Biochemist: The target is the DUF2249 domain-containing protein from Duganella, and the binder is a nanobody. Here are the sequences we start from.
Target: MNSALAPGASSRLLDVGGLEPPEPMVRILEALDTLAPPERLRVLIDREPVPLYRILLRNGYQYHSAVTDEQRYQVTIWLADGA
Starting nanobody: QVQLQESGGGLVQAGGSLRLSCAASERLSDDYVVGWFRQGPGKEREFAAAIIFEVDVAYYADSVKGRFTISRDNDKNTVYLQMNSLKPDDTAVYYCAASEFKIGRLVPDESNYEYWGQGTQVTVSS

The two are predicted to dock like this:
Amino acid sequence: MNSALAPGASSRLLDVGGLEPPEPMVRILEALDTLAPPERLRVLIDREPVPLYRILLRNGYQYHSAVTDEQRYQVTIWLADGA
Amino acid sequence: QVQLQESGGGLVQAGGSLRLSCAASERLSDDYVVGWFRQGPGKEREFAAAIIFEVDVAYYADSVKGRFTISRDNDKNTVYLQMNSLKPDDTAVYYCAASEFKIGRLVPDESNYEYWGQGTQVTVSS
């Protein structure tokens, strides 16, 4: 099981809470354009972005999704190490 | 191999509406992005709109935002571009383009699209 919260890794926070569709998805995809190892993208979002997960996996990313204390989602995204 | 065919172009008065269709020769999987590009007289071809199937996200050029709407009919292998409040500056040949969507390949960048239609002329009279 991969840990999305590995200590010491650089990470970039993207908070798309409060935005109306499709803006959260647009911003996530734009941020992913510049994501490179070892950086991780931590996304705070109001609803679980289930449609995003298949596109992430198909493009060589991994993710970890967790519900926060405020019933929002934190999705951490990174490029998989060389398979 | 995908073949794309645009239709619905024509002559319309300023302020009017047209609906363009892009029919694909086969069902495109949810992995696809389909876009519309346009080339006005004496201009470079430019991005107008696109839709990423898998996430149902639409992108629009600033010049058309709020006036154009892209949508799809998965059962008919067709993508539509509804064009409202047309202006003479919208006069162009409109091309449909498609490719598998990949993160890192910018949606407005025409070089990322593998399949192209022949284009349909839209002329907006003043």
Every structure and every verdict on binding here is computed; none of it has been tested at the bench. The first round changes one residue in the nanobody's CDR2: Val55Ile. In terms of predicted binding, is it an improvement or a regression over the working design?

Structural biologist: Neither; it is predicted to perform on par, so Val55 stays. Val55 touches the target's Met25 and Pro51. Ile55 keeps Pro51 and trades Met25 for the target's Ile55, while binder Phe101 picks up target Leu29. Probably one greasy side chain is simply standing in for another of similar size.

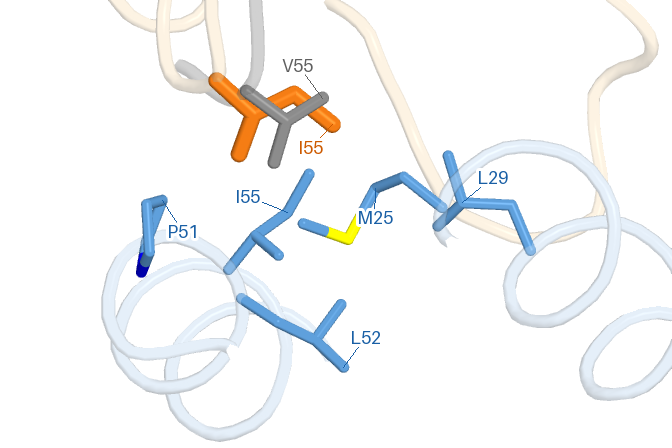
Close-up of Val55Ile, with the old side chain gray, the new one orange, and the target's Met25, Leu29, Pro51, Leu52 and Ile55 blue. In every panel, a dashed line is a polar contact in that particular model; some don't hold up in repeat predictions, and the text doesn't count them.

Biochemist: Next is CDR3, with Phe101Ile. Claim: this variant and the working design are predicted to bind about equally. True or false?

Structural biologist: False; the variant is predicted to bind far worse, and Phe101 stays. Phe101 lies against the target's Ile55, and its backbone hydrogen-bonds to the target's Arg58. With Ile101 the model settles on no trustworthy placement, so there are no new contacts to read. Ile is greasy too, so what is missing may be the flat aromatic ring.

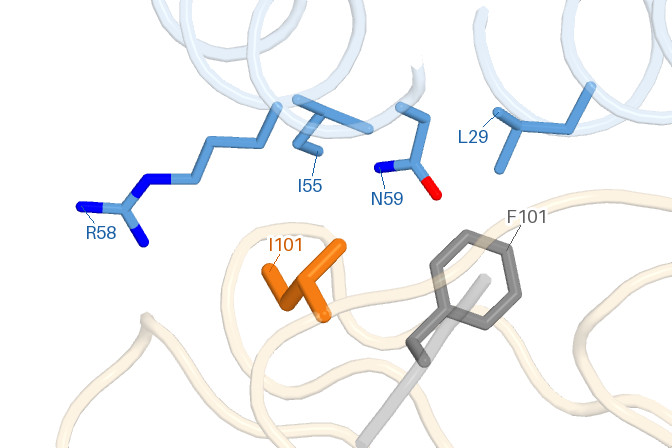
Close-up of Phe101Ile beside the target's Leu29, Ile55, Arg58 and Asn59.

Biochemist: Now three changes together: Asp31Thr in CDR1, Ile52Pro in CDR2 and Ile103Leu in CDR3. Does the variant outperform the working design in the predictions?

Structural biologist: No, it is predicted to underperform, and all three are dropped. Asp31 forms salt bridges with the target's Arg54 and Arg58. Ile52 only grazes Leu29. Ile103 sits among the target's Leu32, Asn59 and Tyr61, with a backbone hydrogen bond to Asn59. The variant's pose is too uncertain to show what replaces these. Thr31 carries no charge to offer the arginines, which may contribute, but the round can't divide the blame.

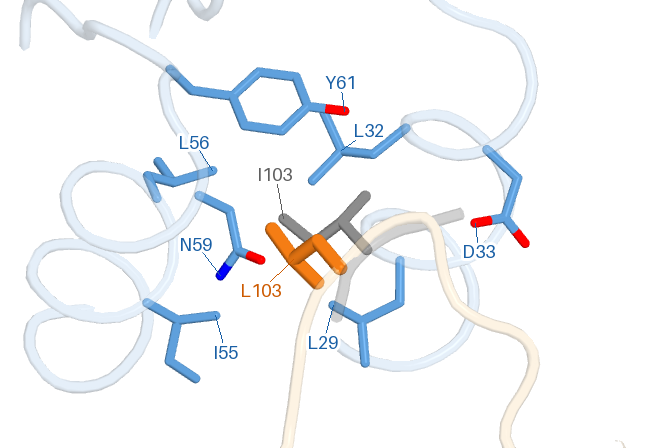
Close-up of Ile103Leu, one of the three changes, with the target's Leu29, Leu32, Asp33, Ile55, Leu56, Asn59 and Tyr61.

Biochemist: Ile103 again, this time alone: Ile103Met. Is the variant predicted to bind the target less well than the working design?

Structural biologist: Yes, far less well, so Ile103 remains. Its contacts with the target's Leu32, Asn59 and Tyr61 can't be traced in the variant, because the model finds no dependable pose. Met is also greasy, but longer and more flexible; perhaps this spot wants Ile's compact, branched shape.

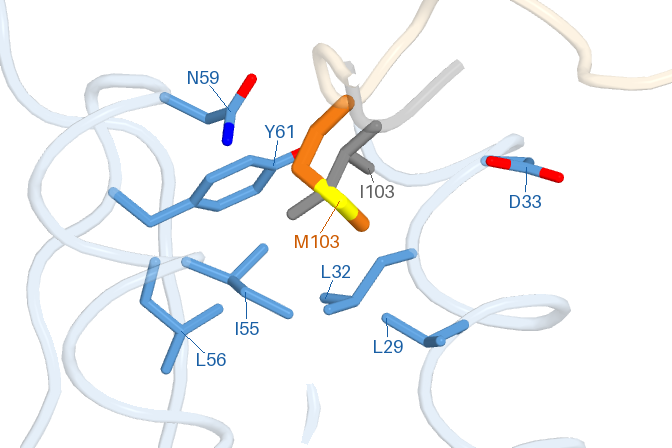
Close-up of Ile103Met beside the target's Leu29, Leu32, Asp33, Ile55, Leu56, Asn59 and Tyr61.

Biochemist: Back to CDR3 position 101, with Phe101Trp. Choose one label for its predicted effect: beneficial, detrimental or neutral.

Structural biologist: Detrimental, by prediction, so Phe101 is kept. Trp101 still touches the target's Ile55, adds Leu29 and retains the backbone hydrogen bond to Arg58. Elsewhere, binder Asp31 loses its salt bridge with target Arg54. Trp is aromatic but larger than Phe, and the extra bulk may cost more than the added contact brings.

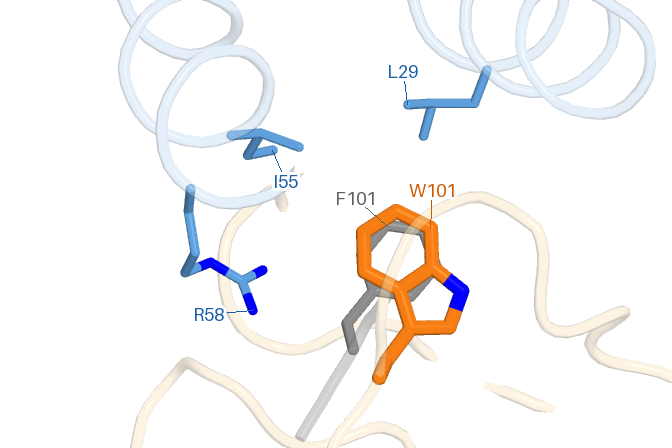
Close-up of Phe101Trp beside the target's Leu29, Ile55 and Arg58.

Biochemist: Same position, smaller side chain: Phe101Val. Would you label it a gain, a loss or neutral for predicted binding?

Structural biologist: A loss, and a large one in the predictions; Phe101 stays. As with Ile101, no reliable pose emerges, so the fate of the contacts with target Ile55 and Arg58 is unknown. Val has neither the ring nor the reach of Phe, which is a likely reason.

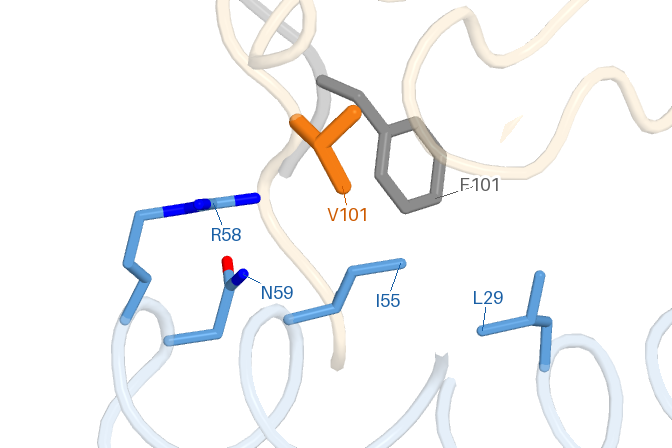
Close-up of Phe101Val beside the target's Leu29, Ile55, Arg58 and Asn59.

Biochemist: Another triple: Tyr59Lys in CDR2, with Ile103Thr and Gly104Ser in CDR3. In terms of predicted binding, improvement or regression?

Structural biologist: A regression, by prediction, and none of the three is carried forward. Tyr59 rests on the target's Val26; Lys59 holds no lasting contact. Thr103 only grazes Asp33, Asn59 and Tyr61, where Ile103 had firmer contacts and a backbone hydrogen bond to Asn59. Ser104 keeps Gly104's backbone hydrogen bond to Asp33 and adds contact with Leu29. Binder Val57 gains Val26, but Phe101 loses its backbone hydrogen bond to Arg58. Swapping greasy Ile103 for smaller, polar Thr may hurt, though the three can't be separated.

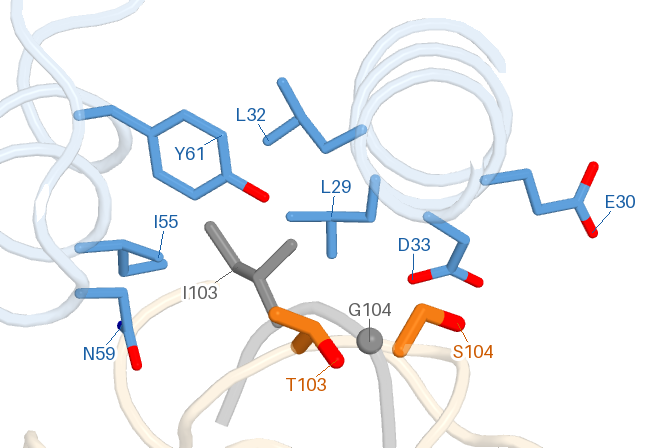
Close-up of Ile103Thr and Gly104Ser, with the target's Leu29, Glu30, Leu32, Asp33, Ile55, Asn59 and Tyr61.

Biochemist: In CDR1, Asp31Glu. Claim: the variant and the working design are predicted to bind about equally. True or false?

Structural biologist: True, about equally, so Asp31 stays in place. Glu31 still lies against the target's Arg58, but the salt bridges with Arg54 and Arg58 no longer appear. The negative charge is preserved, which may be why the prediction hardly moves.

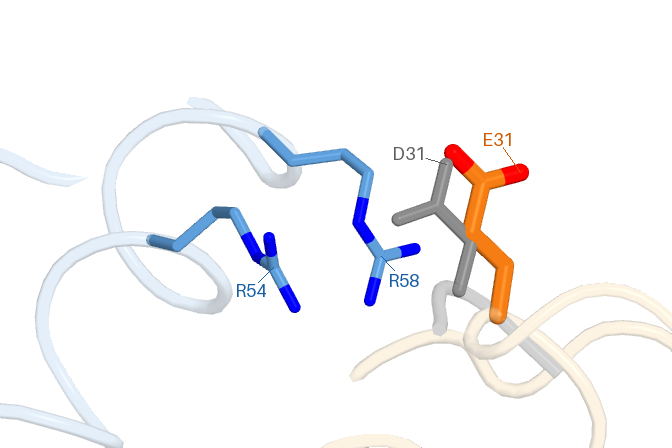
Close-up of Asp31Glu beside the target's Arg54 and Arg58.

Biochemist: Three more at once: Ala58Gly and Tyr59Trp in CDR2, plus Leu106Pro in CDR3. Does this variant outperform the working design in the predictions?

Structural biologist: Yes, it is predicted to outperform, and it becomes the working design with all three changes. Trp59 keeps the target's Val26 and adds Leu29 and Glu30, as a larger aromatic surface plausibly would. Ala58 had no steady contact; Gly58 just brushes Pro22 and Val26. Pro106 stays against Asp33, as Leu106 did. Binder Val57 gains Pro22 and Phe101 gains Leu29. Trp59 has the most visible new contacts, but the credit belongs to the set.

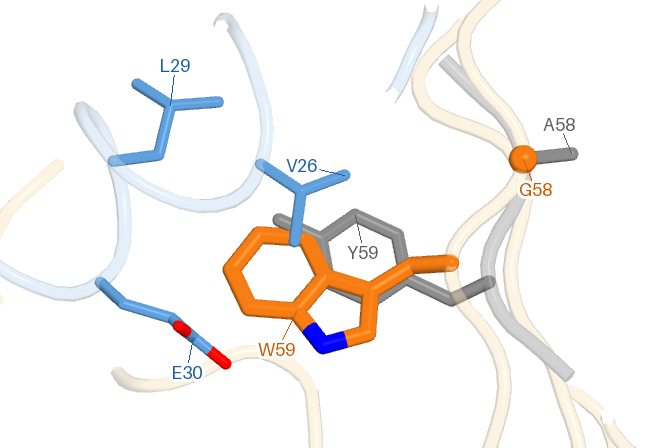
Close-up of Tyr59Trp and Ala58Gly beside the target's Val26, Leu29 and Glu30.

Biochemist: From that new working design, Gly58Ile in CDR2. Is it predicted to bind less well?

Structural biologist: Yes, less well, so Gly58 is retained. Ile58 makes firmer contact with the target's Pro22, but its neighbors pay: Glu54 loses contact with target Ile55, Val57 with Pro22, and Trp59 with Glu30. A bulky side chain here probably disturbs the rest of CDR2.

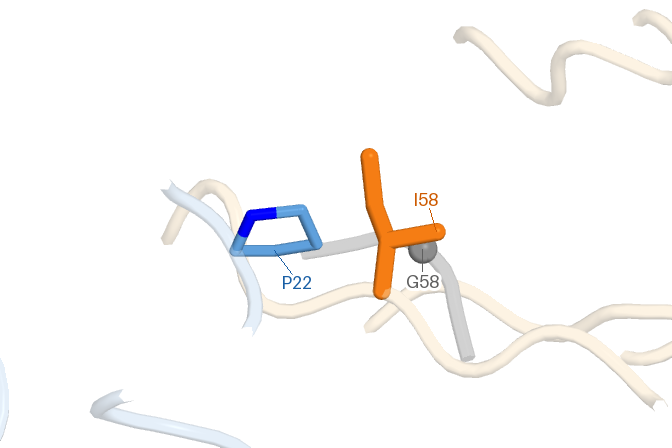
Close-up of Gly58Ile beside the target's Pro22.

Biochemist: CDR3 again: Phe101Tyr. Beneficial, detrimental or neutral, by prediction?

Structural biologist: Beneficial, as predicted, and Tyr101 joins the working design. It keeps the target's Ile55 and the backbone hydrogen bond to Arg58, though it gives up Leu29. Binder Trp59 gains a hydrogen bond to target Glu30. Tyr keeps the ring and adds a polar hydroxyl, which may suit this edge, but the contacts explain the gain only in part.

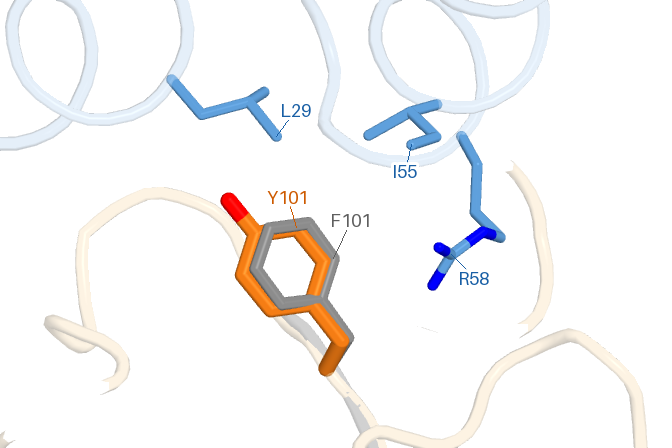
Close-up of Phe101Tyr beside the target's Leu29, Ile55 and Arg58.

Biochemist: Return to CDR2 with Val55Asp. Gain, loss or neutral for predicted binding?

Structural biologist: A loss, by prediction, and Val55 stays. In the current working design Val55 touches the target's Met25, Pro51 and Ile55; Asp55 keeps only Pro51. Asp31 loses its salt bridge with target Arg58, Val57 loses Pro22, and Tyr101 loses its backbone hydrogen bond to Arg58. Ile103 does gain Leu29. A charge placed among greasy target residues is a likely penalty.

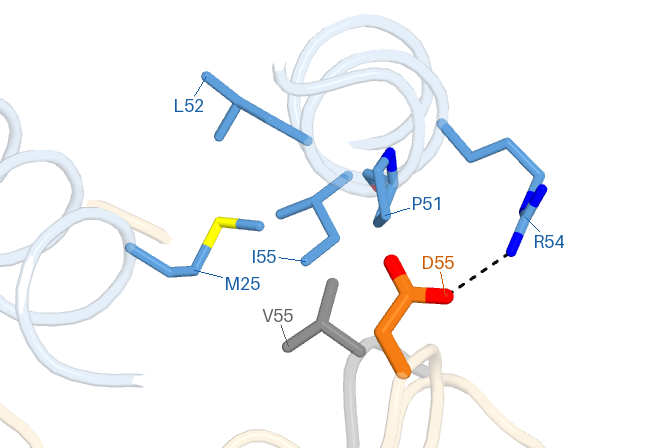
Close-up of Val55Asp beside the target's Met25, Pro51, Leu52, Arg54 and Ile55.

Biochemist: Tyr101Gly, in CDR3, strips that side chain away. In terms of predicted binding, improvement or regression?

Structural biologist: A regression, and a large one by prediction, so Tyr101 remains. The model offers no pose worth trusting, so the contacts with target Ile55 and Arg58 can't be followed. Gly has no side chain to put against Ile55, which probably matters.

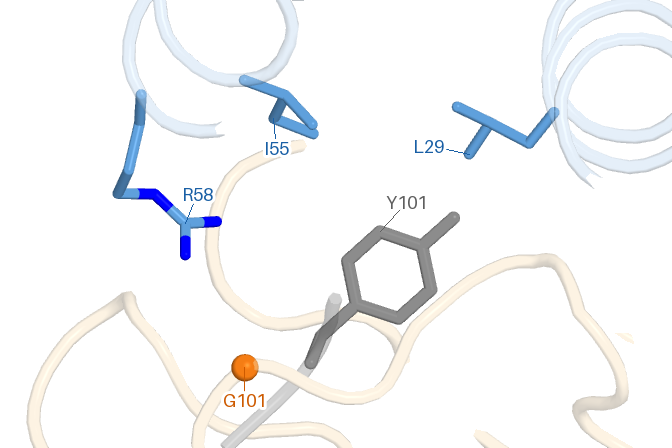
Close-up of Tyr101Gly, laid onto the earlier design's pose, with the target's Leu29, Ile55 and Arg58.

Biochemist: Then Tyr101His. Claim: it is predicted to bind about as well as the working design. True or false?

Structural biologist: True, about equally; Tyr101 is kept. His101 retains the backbone hydrogen bond to the target's Arg58 but loses the side-chain contact with Ile55. His is still a flat aromatic ring, which may be enough here.

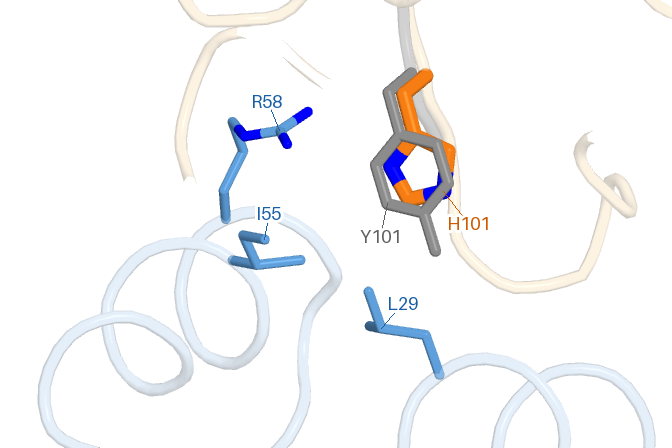
Close-up of Tyr101His beside the target's Leu29, Ile55 and Arg58.

Biochemist: Val55Phe puts a large ring in CDR2. Does it outperform the working design in the predictions?

Structural biologist: No, it is predicted to underperform, so Val55 stays. Phe55 touches the target's Met25, Leu29 and Ile55 but leaves Pro51. Binder Ile103 gains Leu29, while Tyr101 loses its backbone hydrogen bond to Arg58. Phe is greasy enough, so size is the likelier problem.

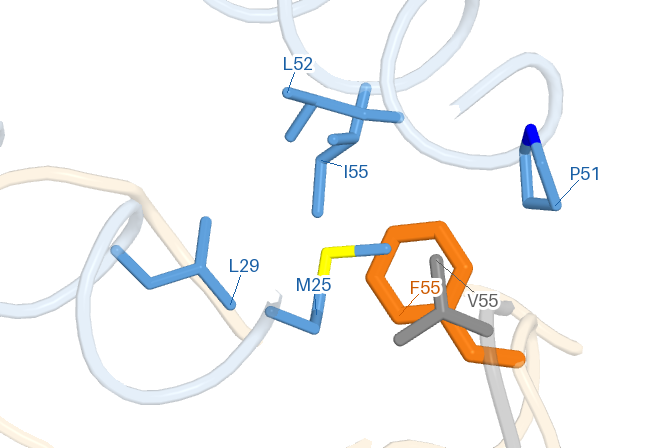
Close-up of Val55Phe beside the target's Met25, Leu29, Pro51, Leu52 and Ile55.

Biochemist: In CDR3, Pro106Ser. Is it predicted to bind less well than the working design?

Structural biologist: Yes, less well, and Pro106 is kept. Pro106 rests against the target's Asp33, while Ser106 only skims it. The smaller side chain offers less surface, a plausible reason for the drop.

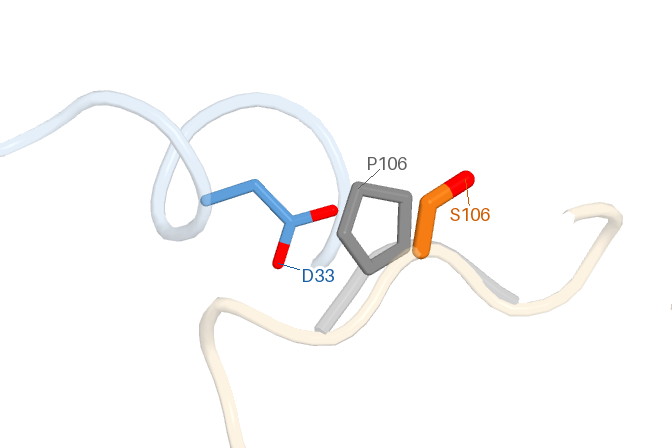
Close-up of Pro106Ser beside the target's Asp33.

Biochemist: Ile52Trp, in CDR2. Beneficial, detrimental or neutral, by prediction?

Structural biologist: Detrimental, strongly so in the predictions; Ile52 stays. Trp52 gains firm contact with the target's Leu29 and Ile55, and Ile103 also reaches Leu29. In exchange, Asp31 loses contact with target Arg58, Glu54 with Arg54, and Val55 with Met25. The large side chain seems to crowd out its neighbors.

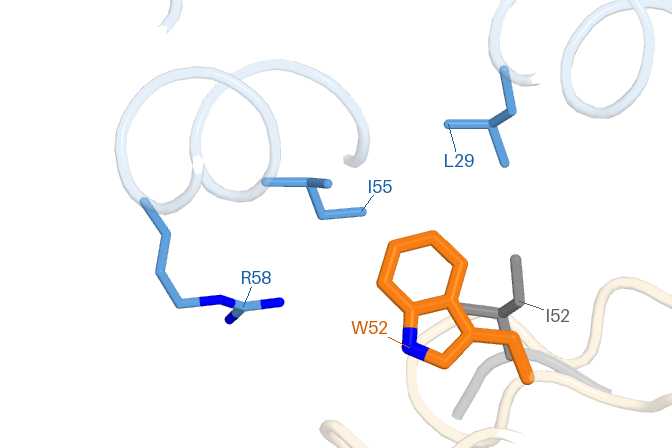
Close-up of Ile52Trp beside the target's Leu29, Ile55 and Arg58.

Biochemist: And Val55Gly, also in CDR2. Gain, loss or neutral for predicted binding?

Structural biologist: A gain, by prediction, and Gly55 enters the working design. The contacts don't explain it. Val55 touches the target's Met25, Pro51 and Ile55, while Gly55 merely grazes Pro51. Val57 also loses Pro22, Trp59 its hydrogen bond to Glu30, and Tyr101 its backbone hydrogen bond to Arg58.

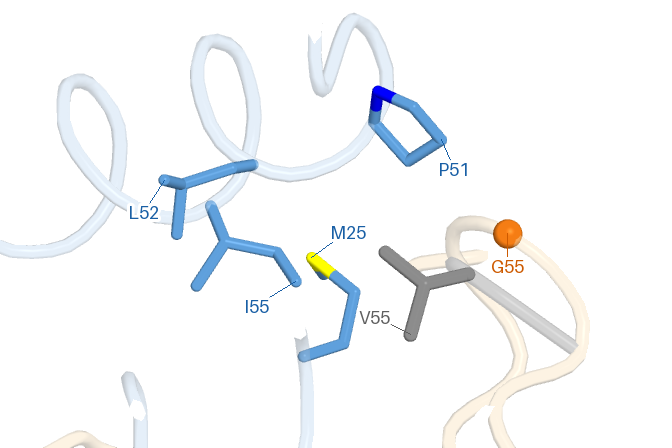
Close-up of Val55Gly beside the target's Met25, Pro51, Leu52 and Ile55.

Biochemist: So which design ends up ahead, and what does this target want from a binder?

Structural biologist: That last variant is the overall best, predicted to be far better than the start. It carries Val55Gly, Ala58Gly, Tyr59Trp, Phe101Tyr and Leu106Pro.
Final nanobody: QVQLQESGGGLVQAGGSLRLSCAASERLSDDYVVGWFRQGPGKEREFAAAIIFEGDVGWYADSVKGRFTISRDNDKNTVYLQMNSLKPDDTAVYYCAASEYKIGRPVPDESNYEYWGQGTQVTVSS

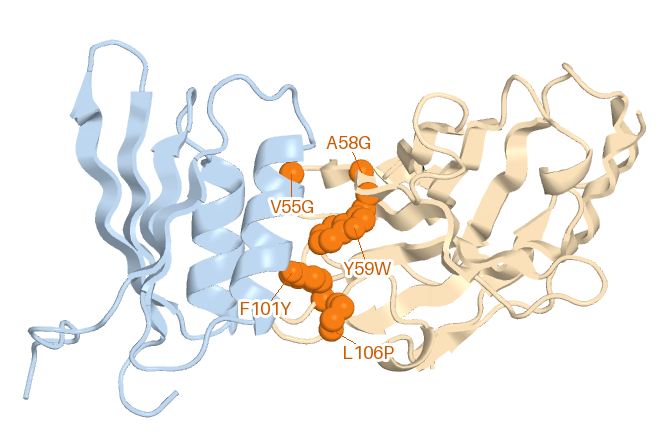
The whole final complex, with the target pale blue, the nanobody pale orange, and the side chains that differ from the start shown as orange spheres.

Structural biologist: As for lessons, the predictions favor a medium-sized aromatic at binder position 101, against the target's Ile55. Tyr beats Phe, and His matches Tyr; Trp is worse, and Ile, Val and Gly are far worse. At 103, keep Ile among the target's Leu32, Ile55, Asn59 and Tyr61: Met alone is far worse, and Leu and Thr each appear in triples that lose. At 31, facing the target's arginines, keep a negative charge: Glu matches Asp, while Thr is seen only in a losing triple. Glu54 also pairs with Arg58, but is never varied.

In CDR2, avoid bulk at 52 and 58, where Trp and Ile lose. At 55, Gly is favored, Ile equals Val, and Phe and Asp lose, so a large or charged side chain is a poor bet. Trp59 covers the target's Val26, Leu29 and Glu30 and looks useful, but it arrived with Gly58 and Pro106, so its own share is unknown. Pro106 is favored over Ser beside Asp33. Finally, don't just count contacts: Trp52 gains some and is predicted to lose, while Gly55 gives some up and is predicted to win.